Nanobody mutations against a Pseudomonas quinol monooxygenase

The target is a putative quinol monooxygenase from Pseudomonas, possibly one domain of the full protein. The site combines a helical surface with neighboring beta strands.

Target sequence: MFIEGVSTIHIQAAPDHHYELGVRLENIIEDFGAHPDCASYFVSRCTIDLDVWVVSSHWTTYAAMERHFTDPSLGRFMDLLASRAVRRIEFNSFFNKHSGHAVSLIGREAL

Starting nanobody: QVQLQESGGGSVQPGGSLTLSCAASGYTSSIFMIGWFRQAPGKENEGVAAIIRINGYTTYADSVKGRFTISRDNAKDTVYLRMNSLKPEDTAIYYCASSRYISLEPEDYDYWGQGTQVTVSS

Predicted starting complex, target first:
């Protein structure tokens, strides 16, 4: 399986309001993994800092990942901030480098 | 690497309006969220309004909801704060700030403008 794009969403849970954050994150992403170009979409918790969660996704095309980040459904993550369940959220995306292919992916823009 | 410049501050009567502008330059592709903050004499810095650059999602402090509107012009790398129905308690130095995070906490904002004074005289 070839992956062109990787995204991470780092989420800092708010104090005293985060016990069920994992379940809320799973509910938010429930339908995201069904996207045809999404190879994976899952929630993980940091093993050292239990207030830190990461939502990771892997995409077979970079274009599909870019489109996902502009989708209004990402507003569901903002609801976590508005409800004070989380303190902050950081979105990052990464382009998976292709060796030797000037025609295919050199110069592909970041999000 | 990001520079922010506020403009549009001034003095108005209660009930008046002002529009603040925040022009961003430098490495603006790193900006995820732009927020407006204000600090009145003897008070802590407080968040007023914020907008996510790529999707336009906005949030407001309860004290300004319905009176202030944040908007963006990504082509100009500029964010606006339209302030209506101004009250004496809105008097403060207003700062724009940018962050790579989605957050309402001032400590998460990396780059700050120099501030613009808004005075609402009673």
């Amino acid at each position: 399986m070839f992956i062109e794009g990787v995204s991470t969403i780092h989420i800092q849970a708010a104090p005293d309001h985060h016990y069920e954050l994992g379940v809320r994150l799973e509910n938010i992403i429930e339908d995201f993994g069904a996207h045809p170009d999404c190879a994976s979409y899952f929630v993980s918790r940091c093993t050292i800092d239990l207030d830190v969660w990461v939502v990771s996704s892997h995409w077979t095309t970079y274009a599909a990942m870019e489109r996902h980040f502009t989708d209004p459904s990402l507003g569901r993550f903002m609801d976590l901030l508005a409800s004070r369940a989380v303190r902050r959220i950081e979105f990052n995306s990464f382009f998976n480098k292709h060796s030797g292919h000037a025609v295919s992916l050199i110069g592909r823009e970041a999000l | 690497q990001v520079q922010l410049q506020e403009s549009g501050g001034g003095s108005v009567q209660p009930g008046g309006s002002l529009t603040l502008s925040c022009a961003a330059s430098g490495y603006t592709s790193s900006i995820f969220m732009i927020g407006w903050f204000r600090q009145a004499p003897g008070k802590e810095n407080e968040g007023v309004a914020a907008i996510i650059r790529i999707n336009g999602y906005t949030t407001y402090a309860d004290s300004v909801k319905g009176r202030f509107t944040i908007s963006r012009d990504n082509a100009k790398d500029t964010v606006y704060l339209r302030m209506n129905s101004l009250k004496p308690e809105d008097t403060a130095i207003y700062y724009c700030a940018s962050s790579r995070y989605i957050s309402l906490e001032p400590e998460d904002y990396d780059y700050w403008g120099q501030g613009t004074q808004v005075t609402v005289s009673s």

All structures and binding effects here are model predictions, not experimental findings. Numbering is sequential along each chain, with no antibody scheme. Mutations are always in the binder, and the baseline is the best design so far.

1. Problem: In CDR2, R53 grazes target L111 and Y57 rests on target M78; in CDR3, Y101 lies against target R88 and E90. Would you expect R53T/Y57W/Y101H to help engagement? Solution: No, it is predicted to hinder it. No reliable pose emerges, so the cause is unclear.

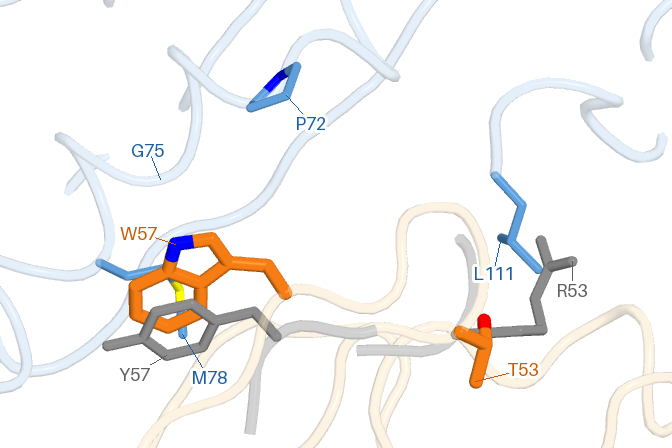
Y57W and R53T near target P72, G75, M78 and L111, with old side chains gray, new ones orange and target residues blue. These views use one predicted model apiece and draw its polar contacts as dashes; the text counts only contacts that most of the models share.

2. Problem: R53 hardly contributes, while I102 packs against target M78, I89 and F91 and forms a backbone hydrogen bond with I89. Will the target be bound less tightly after R53K/I102V? Solution: No, more tightly by prediction, and this becomes the baseline. V102 keeps those contacts, K53 has no lasting partner, and binder L104 now meets target L81. That added hydrophobic contact may explain the gain.

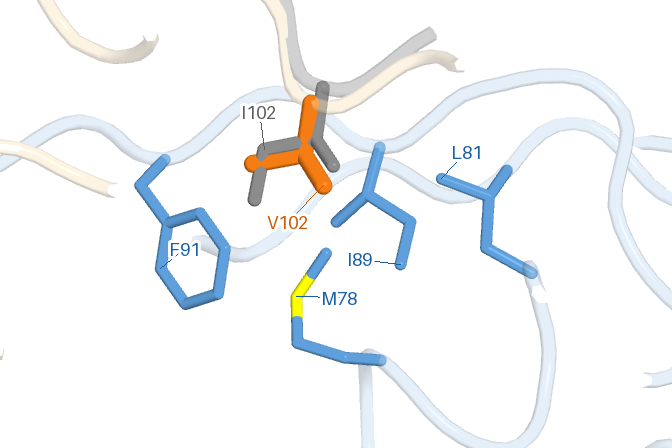
I102V beside target M78, L81, I89 and F91.

3. Problem: Y101 covers target R88 and E90, and CDR3's E105 forms a salt bridge with target R84. Where does Y101W/E105Y stand relative to the baseline? Solution: Behind it in predicted binding. W101 keeps both neighbors and Y105 leans on target R87, but the salt bridge goes, as do L104's contact with L81 and Y57's hydrogen bond to target D79. The larger rings apparently cannot compensate.

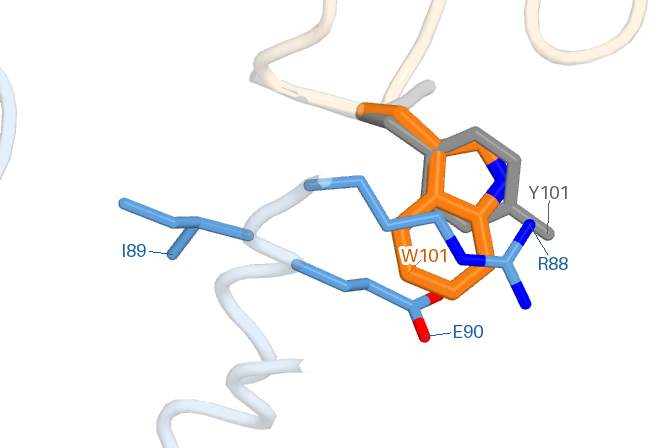
Y101W beside target R88, I89 and E90.

4. Problem: CDR2's N55 touches target T70, while CDR3's R100 forms a salt bridge with target E90 and a hydrogen bond to N92. True or false: N55S/R100H binds less tightly than the baseline. Solution: True, as modelled. S55 only brushes T70, and H100 scarcely reaches E90. Both are shorter, and histidine is mostly uncharged, which probably costs the salt bridge.

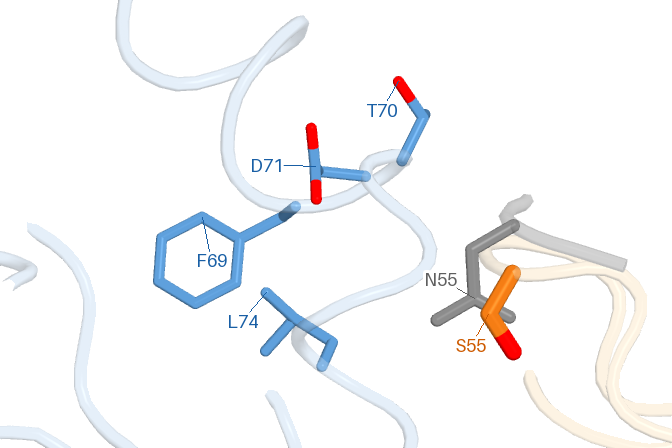
N55S near target F69, T70, D71 and L74.

5. Problem: Y101 sits on target R88 and E90, and E105 pairs with target R84. Should Y101E/E105L help engagement? Solution: No, predicted binding falls sharply, with no dependable pose. Placing an acid beside E90 while removing one from R84 could hurt twice.

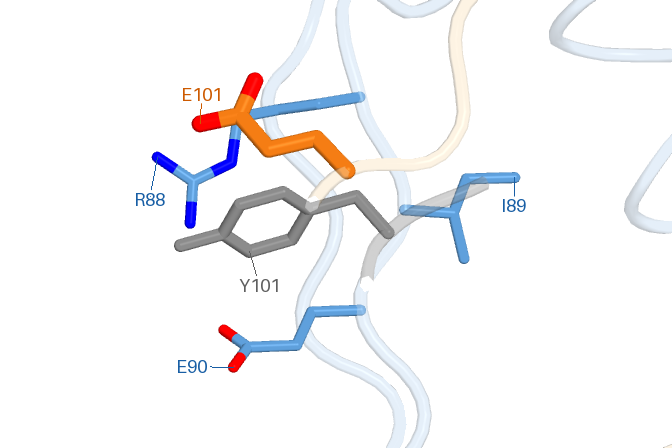
Y101E beside target R88, I89 and E90.

6. Problem: CDR1's F32 packs against target F91, and R100 bonds to target E90 and N92. Does F32L/R100Y loosen binding? Solution: Yes, greatly, according to the model, which cannot place the binder with confidence. Losing arginine's charge is one plausible cause, and losing the ring at 32 is another.

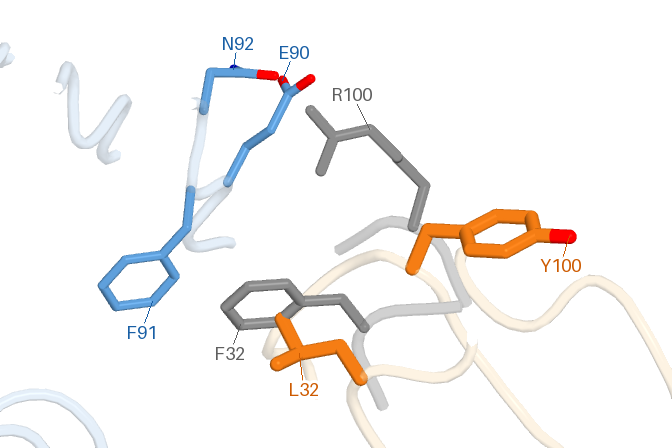
F32L and R100Y near target E90, F91 and N92.

7. Problem: CDR2's I52 contacts target M78, and Y101 spans target R88 and E90. How does I52F/Y101Q compare with the baseline? Solution: It is predicted to fall far behind, and its pose is uncertain. Phenylalanine may crowd M78, or glutamine may lack the flat face that tyrosine offers these long side chains.

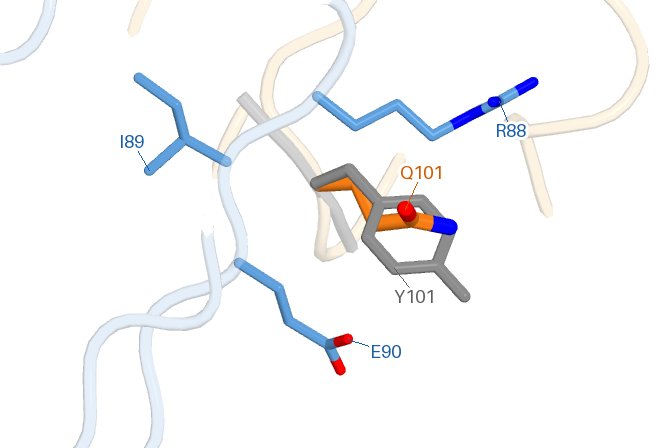
Y101Q beside target R88, I89 and E90.

8. Problem: K53 has no regular partner, and V102 sits among target M78, I89 and F91. True or false: K53I/V102M weakens binding. Solution: False; predicted binding tightens, and both mutations carry forward. I53 remains unengaged, while M102 keeps the backbone bond and also reaches target F77 and L81. Binder L104 gains M78 and D108 packs against R88, though Y57 loses its bond to D79. Long, flexible methionine probably fills this hydrophobic patch better.

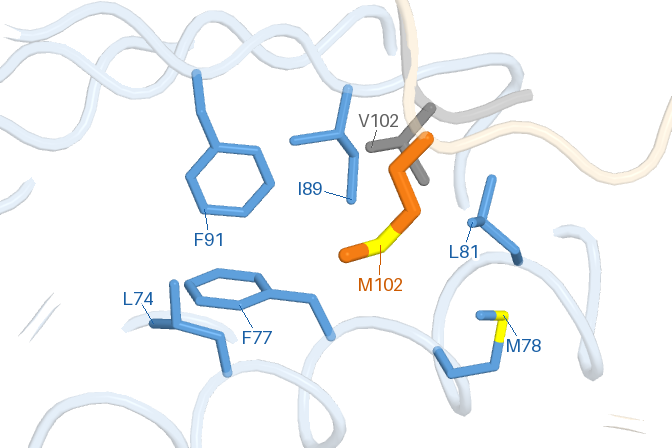
V102M among target L74, F77, M78, L81, I89 and F91.

9. Problem: Y57 lies on target G75 and M78, and CDR3's D108 forms salt bridges with target R87 and R88. Would you expect Y57F/D108E to help? Solution: No, it should hinder engagement, the model suggests. E108 keeps both bridges, but the pose shifts and F57 leaves M78 for P72, L74 and G75. Binder F32 loses target F91, and R100 loses its hydrogen bonds to F91 and N92, which may explain the decline.

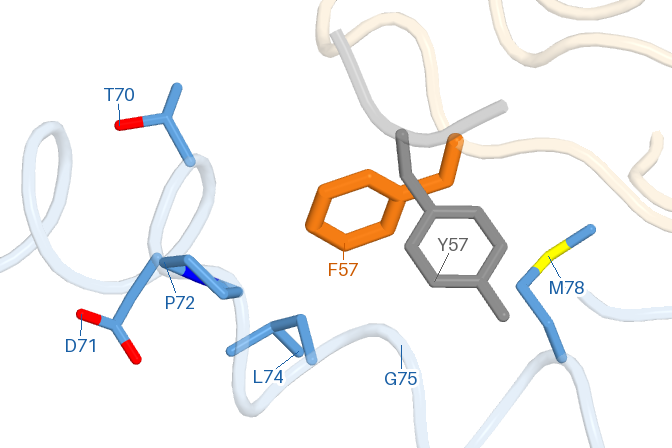
Y57F near target T70, P72, L74, G75 and M78.

10. Problem: F32 rests on target F91, R100 bonds to target E90, F91 and N92, and CDR3's S103 touches target R88. Is the target held less tightly after F32Y/R100F/S103D? Solution: Yes, much less tightly by prediction. No trustworthy pose separates the three effects, though phenylalanine cannot supply arginine's polar bonds.

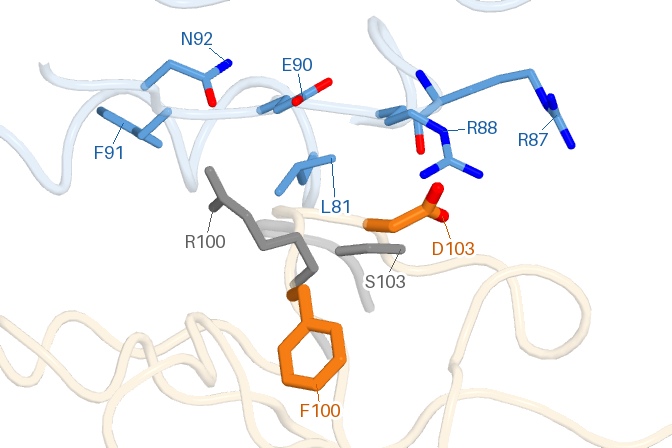
R100F and S103D near target R87, R88, E90, F91 and N92.

11. Problem: I53 is unengaged, R100 holds target E90, F91 and N92, and D108 bridges target R87 and R88. Where does I53T/R100F/D108Y stand? Solution: Far behind the baseline in predicted binding. Y108 packs against both arginines and hydrogen-bonds to R87, which E105 also bridges. However, T53 and F100 make no lasting contact, and L104 loses M78. Losing R100's network is the likeliest cost.

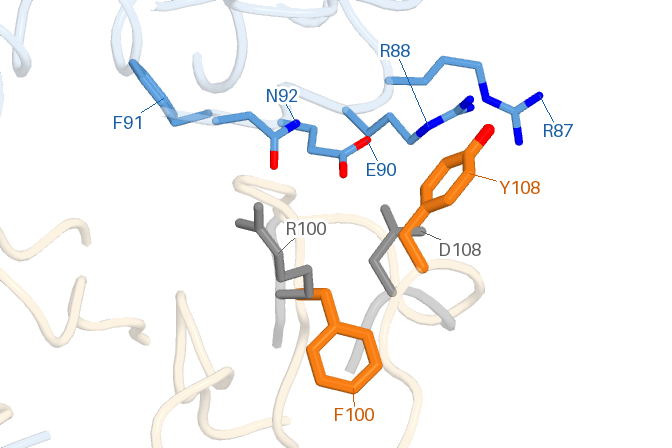
D108Y and R100F near target R87, R88, E90, F91 and N92.

12. Problem: CDR1's M33 grazes target M78, CDR2's I54 touches target T70, and Y57 covers target G75 and M78. True or false: M33Q/I54R/Y57L binds less tightly. Solution: False; it is predicted to bind more tightly and becomes the baseline. In a shifted pose, R54 forms a salt bridge with target E66 and a hydrogen bond to S93, L57 lies along L74, G75 and M78, and Q33 makes no steady contact. Binder I52 gains F91 and N55 bonds to F69's backbone, while F32 and R100 lose their links to F91 and M102 leaves F77. CDR2's new anchors probably outweigh these losses.

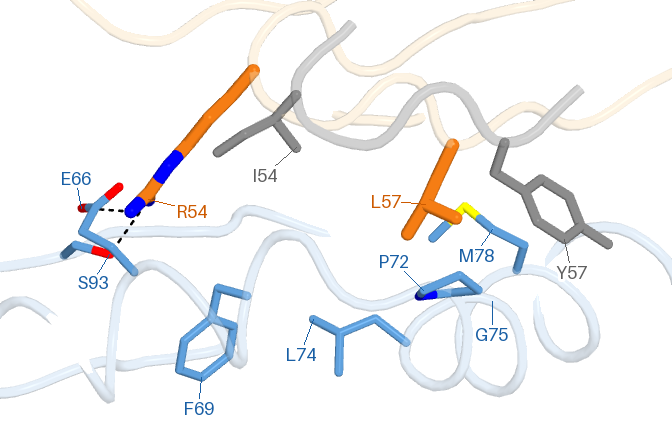
Y57L and I54R near target E66, L74, G75, M78 and S93.

13. Problem: L57 packs along target L74, G75 and M78, and D108 pairs with target R87 and R88. Should L57F/D108W help engagement? Solution: No, predicted engagement seems unaffected, so the baseline stays. F57 adds target T70, W108 lies against Q12, R87 and R88, and E105 bridges R87. These gains may simply offset aspartate's lost salt bridges.

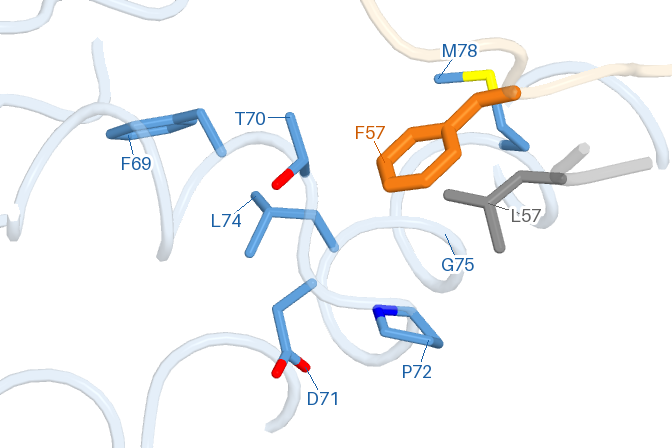
L57F near target T70, L74, G75 and M78.

14. Problem: S103 hydrogen-bonds to target R87's backbone and touches R88, while D108 bridges both arginines. Will S103N/D108S loosen the hold? Solution: Yes, predicted binding drops steeply, and no convincing pose remains. Asparagine may fit poorly against the strand, and serine at 108 offers neither charge nor a broad packing surface.

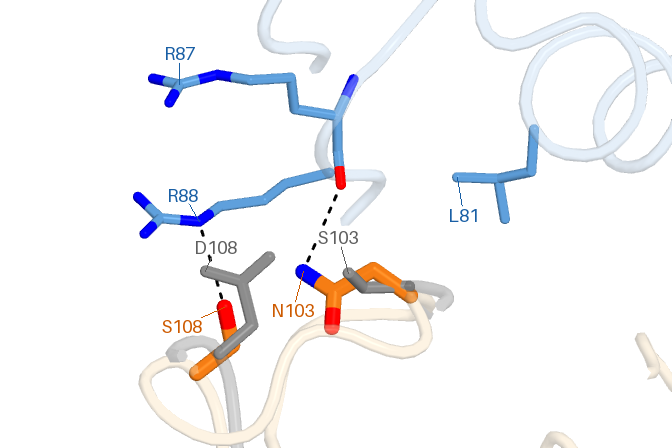
S103N and D108S near target L81, R87 and R88.

15. Problem: CDR1's S29 has no consistent partner, and D108 bridges target R87 and R88. Where does S29G/D108Y stand against the baseline? Solution: Ahead in predicted binding, and both mutations are kept. G29 stays unengaged, while Y108 packs against both arginines and hydrogen-bonds to R87. Binder T59 gains M78's backbone and L81, and E105 packs against R87. Tyrosine's ring and hydroxyl plausibly suit arginine, which points further to R100F as the liability in variant 11.

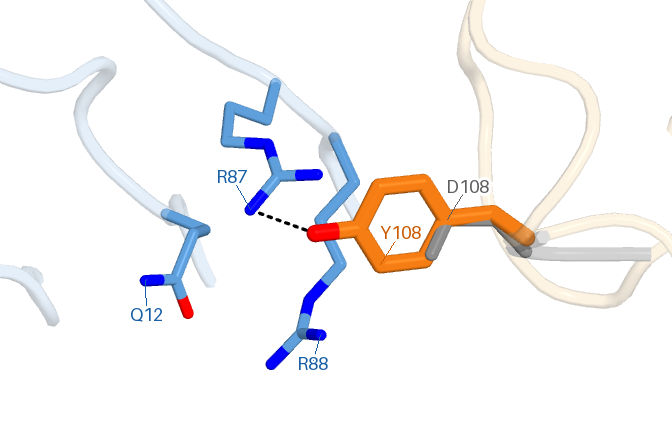
D108Y beside target Q12, R87 and R88.

16. Problem: CDR3's L104 skims target L81, and E105 forms a salt bridge with target R87. True or false: L104D/E105M binds less tightly. Solution: True, and the predicted loss is large. M105 touches R87 without pairing charges, and D104 puts an acid near hydrophobic L81; either could be costly. The pose shifts, and binder I52, N55 and L57 lose F91, F69 and L74 respectively, despite a few new contacts elsewhere.

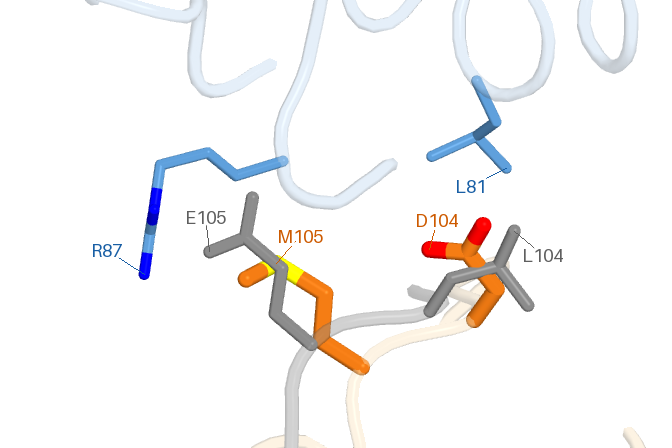
E105M and L104D near target L81 and R87.

17. Problem: R54 pairs with target E66, L57 lines target L74, G75 and M78, and Y108 covers target R87 and R88. Would you expect R54I/L57Y/Y108D, which restores the starting residues, to help? Solution: No, it is predicted to hinder engagement severely. As the pose shifts, Y57 bonds to the backbone of target F69 and D71, D108 bridges both arginines, and E105 swaps R87 for R84. I54 merely brushes target G107, so the missing E66 bridge may be part of the cause.

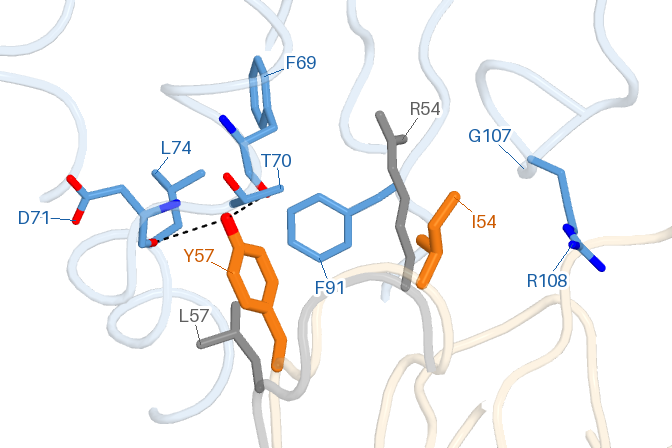
L57Y and R54I near target F69, D71, L74, F91 and G107.

18. Problem: L57 lies along target L74, G75 and M78, CDR2's T59 bonds to M78's backbone and touches L81, and E105 pairs with target R87. Is the target bound less tightly after L57P/T59V/E105L? Solution: Yes, as computed. P57 keeps only M78, V59 packs against M78, L81 and A82, and L105 touches R87. Nonpolar packing apparently cannot replace the lost hydrogen bond and salt bridge.

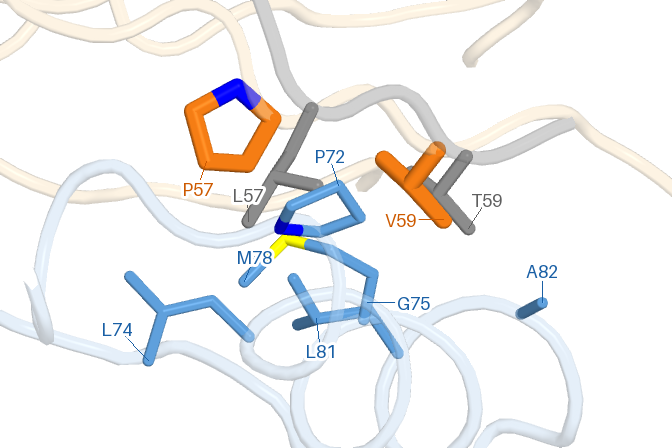
T59V and L57P near target L74, G75, M78, L81 and A82.

The best design is variant 15, which carries S29G/M33Q/R53I/I54R/Y57L/I102M/D108Y. It has a confidently modelled interface and is predicted to bind far better than the start.

Final nanobody: QVQLQESGGGSVQPGGSLTLSCAASGYTGSIFQIGWFRQAPGKENEGVAAIIIRNGLTTYADSVKGRFTISRDNAKDTVYLRMNSLKPEDTAIYYCASSRYMSLEPEYYDYWGQGTQVTVSS

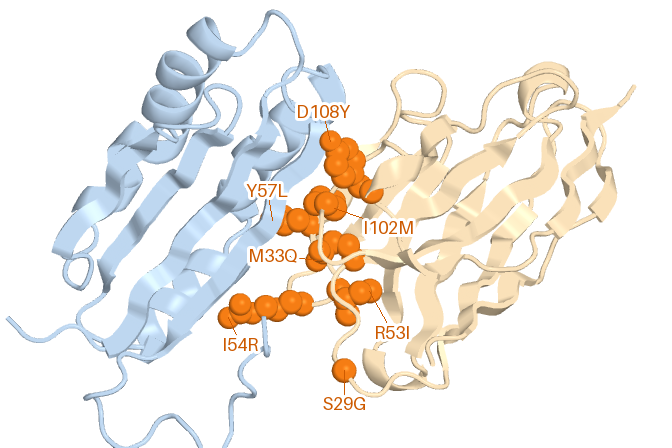
The final complex, with the target pale blue, the binder pale orange and changed side chains as orange spheres.

What does this target want? Mutations always came in groups, so individual preferences are inferences. On the helical side, the predictions favor hydrophobic I52, L57 and M102 around target M78, a positive R54 facing target E66, and polar N55 and T59 bonding to the target backbone.

Along the strand, binder 102 pairs its backbone with target I89. Around target R87, R88 and E90, the predictions favor tyrosines at 101 and 108, a small serine at 103, and acids at 105 and 107, though 107 was never varied.

They argue against replacing R100, Y101, S103 or E105, since every variant that does so loses ground, although R100 is not among the final design's main contacts. Also avoid an acid at 104 or proline at 57, and do not assume that extra bulk improves predicted binding.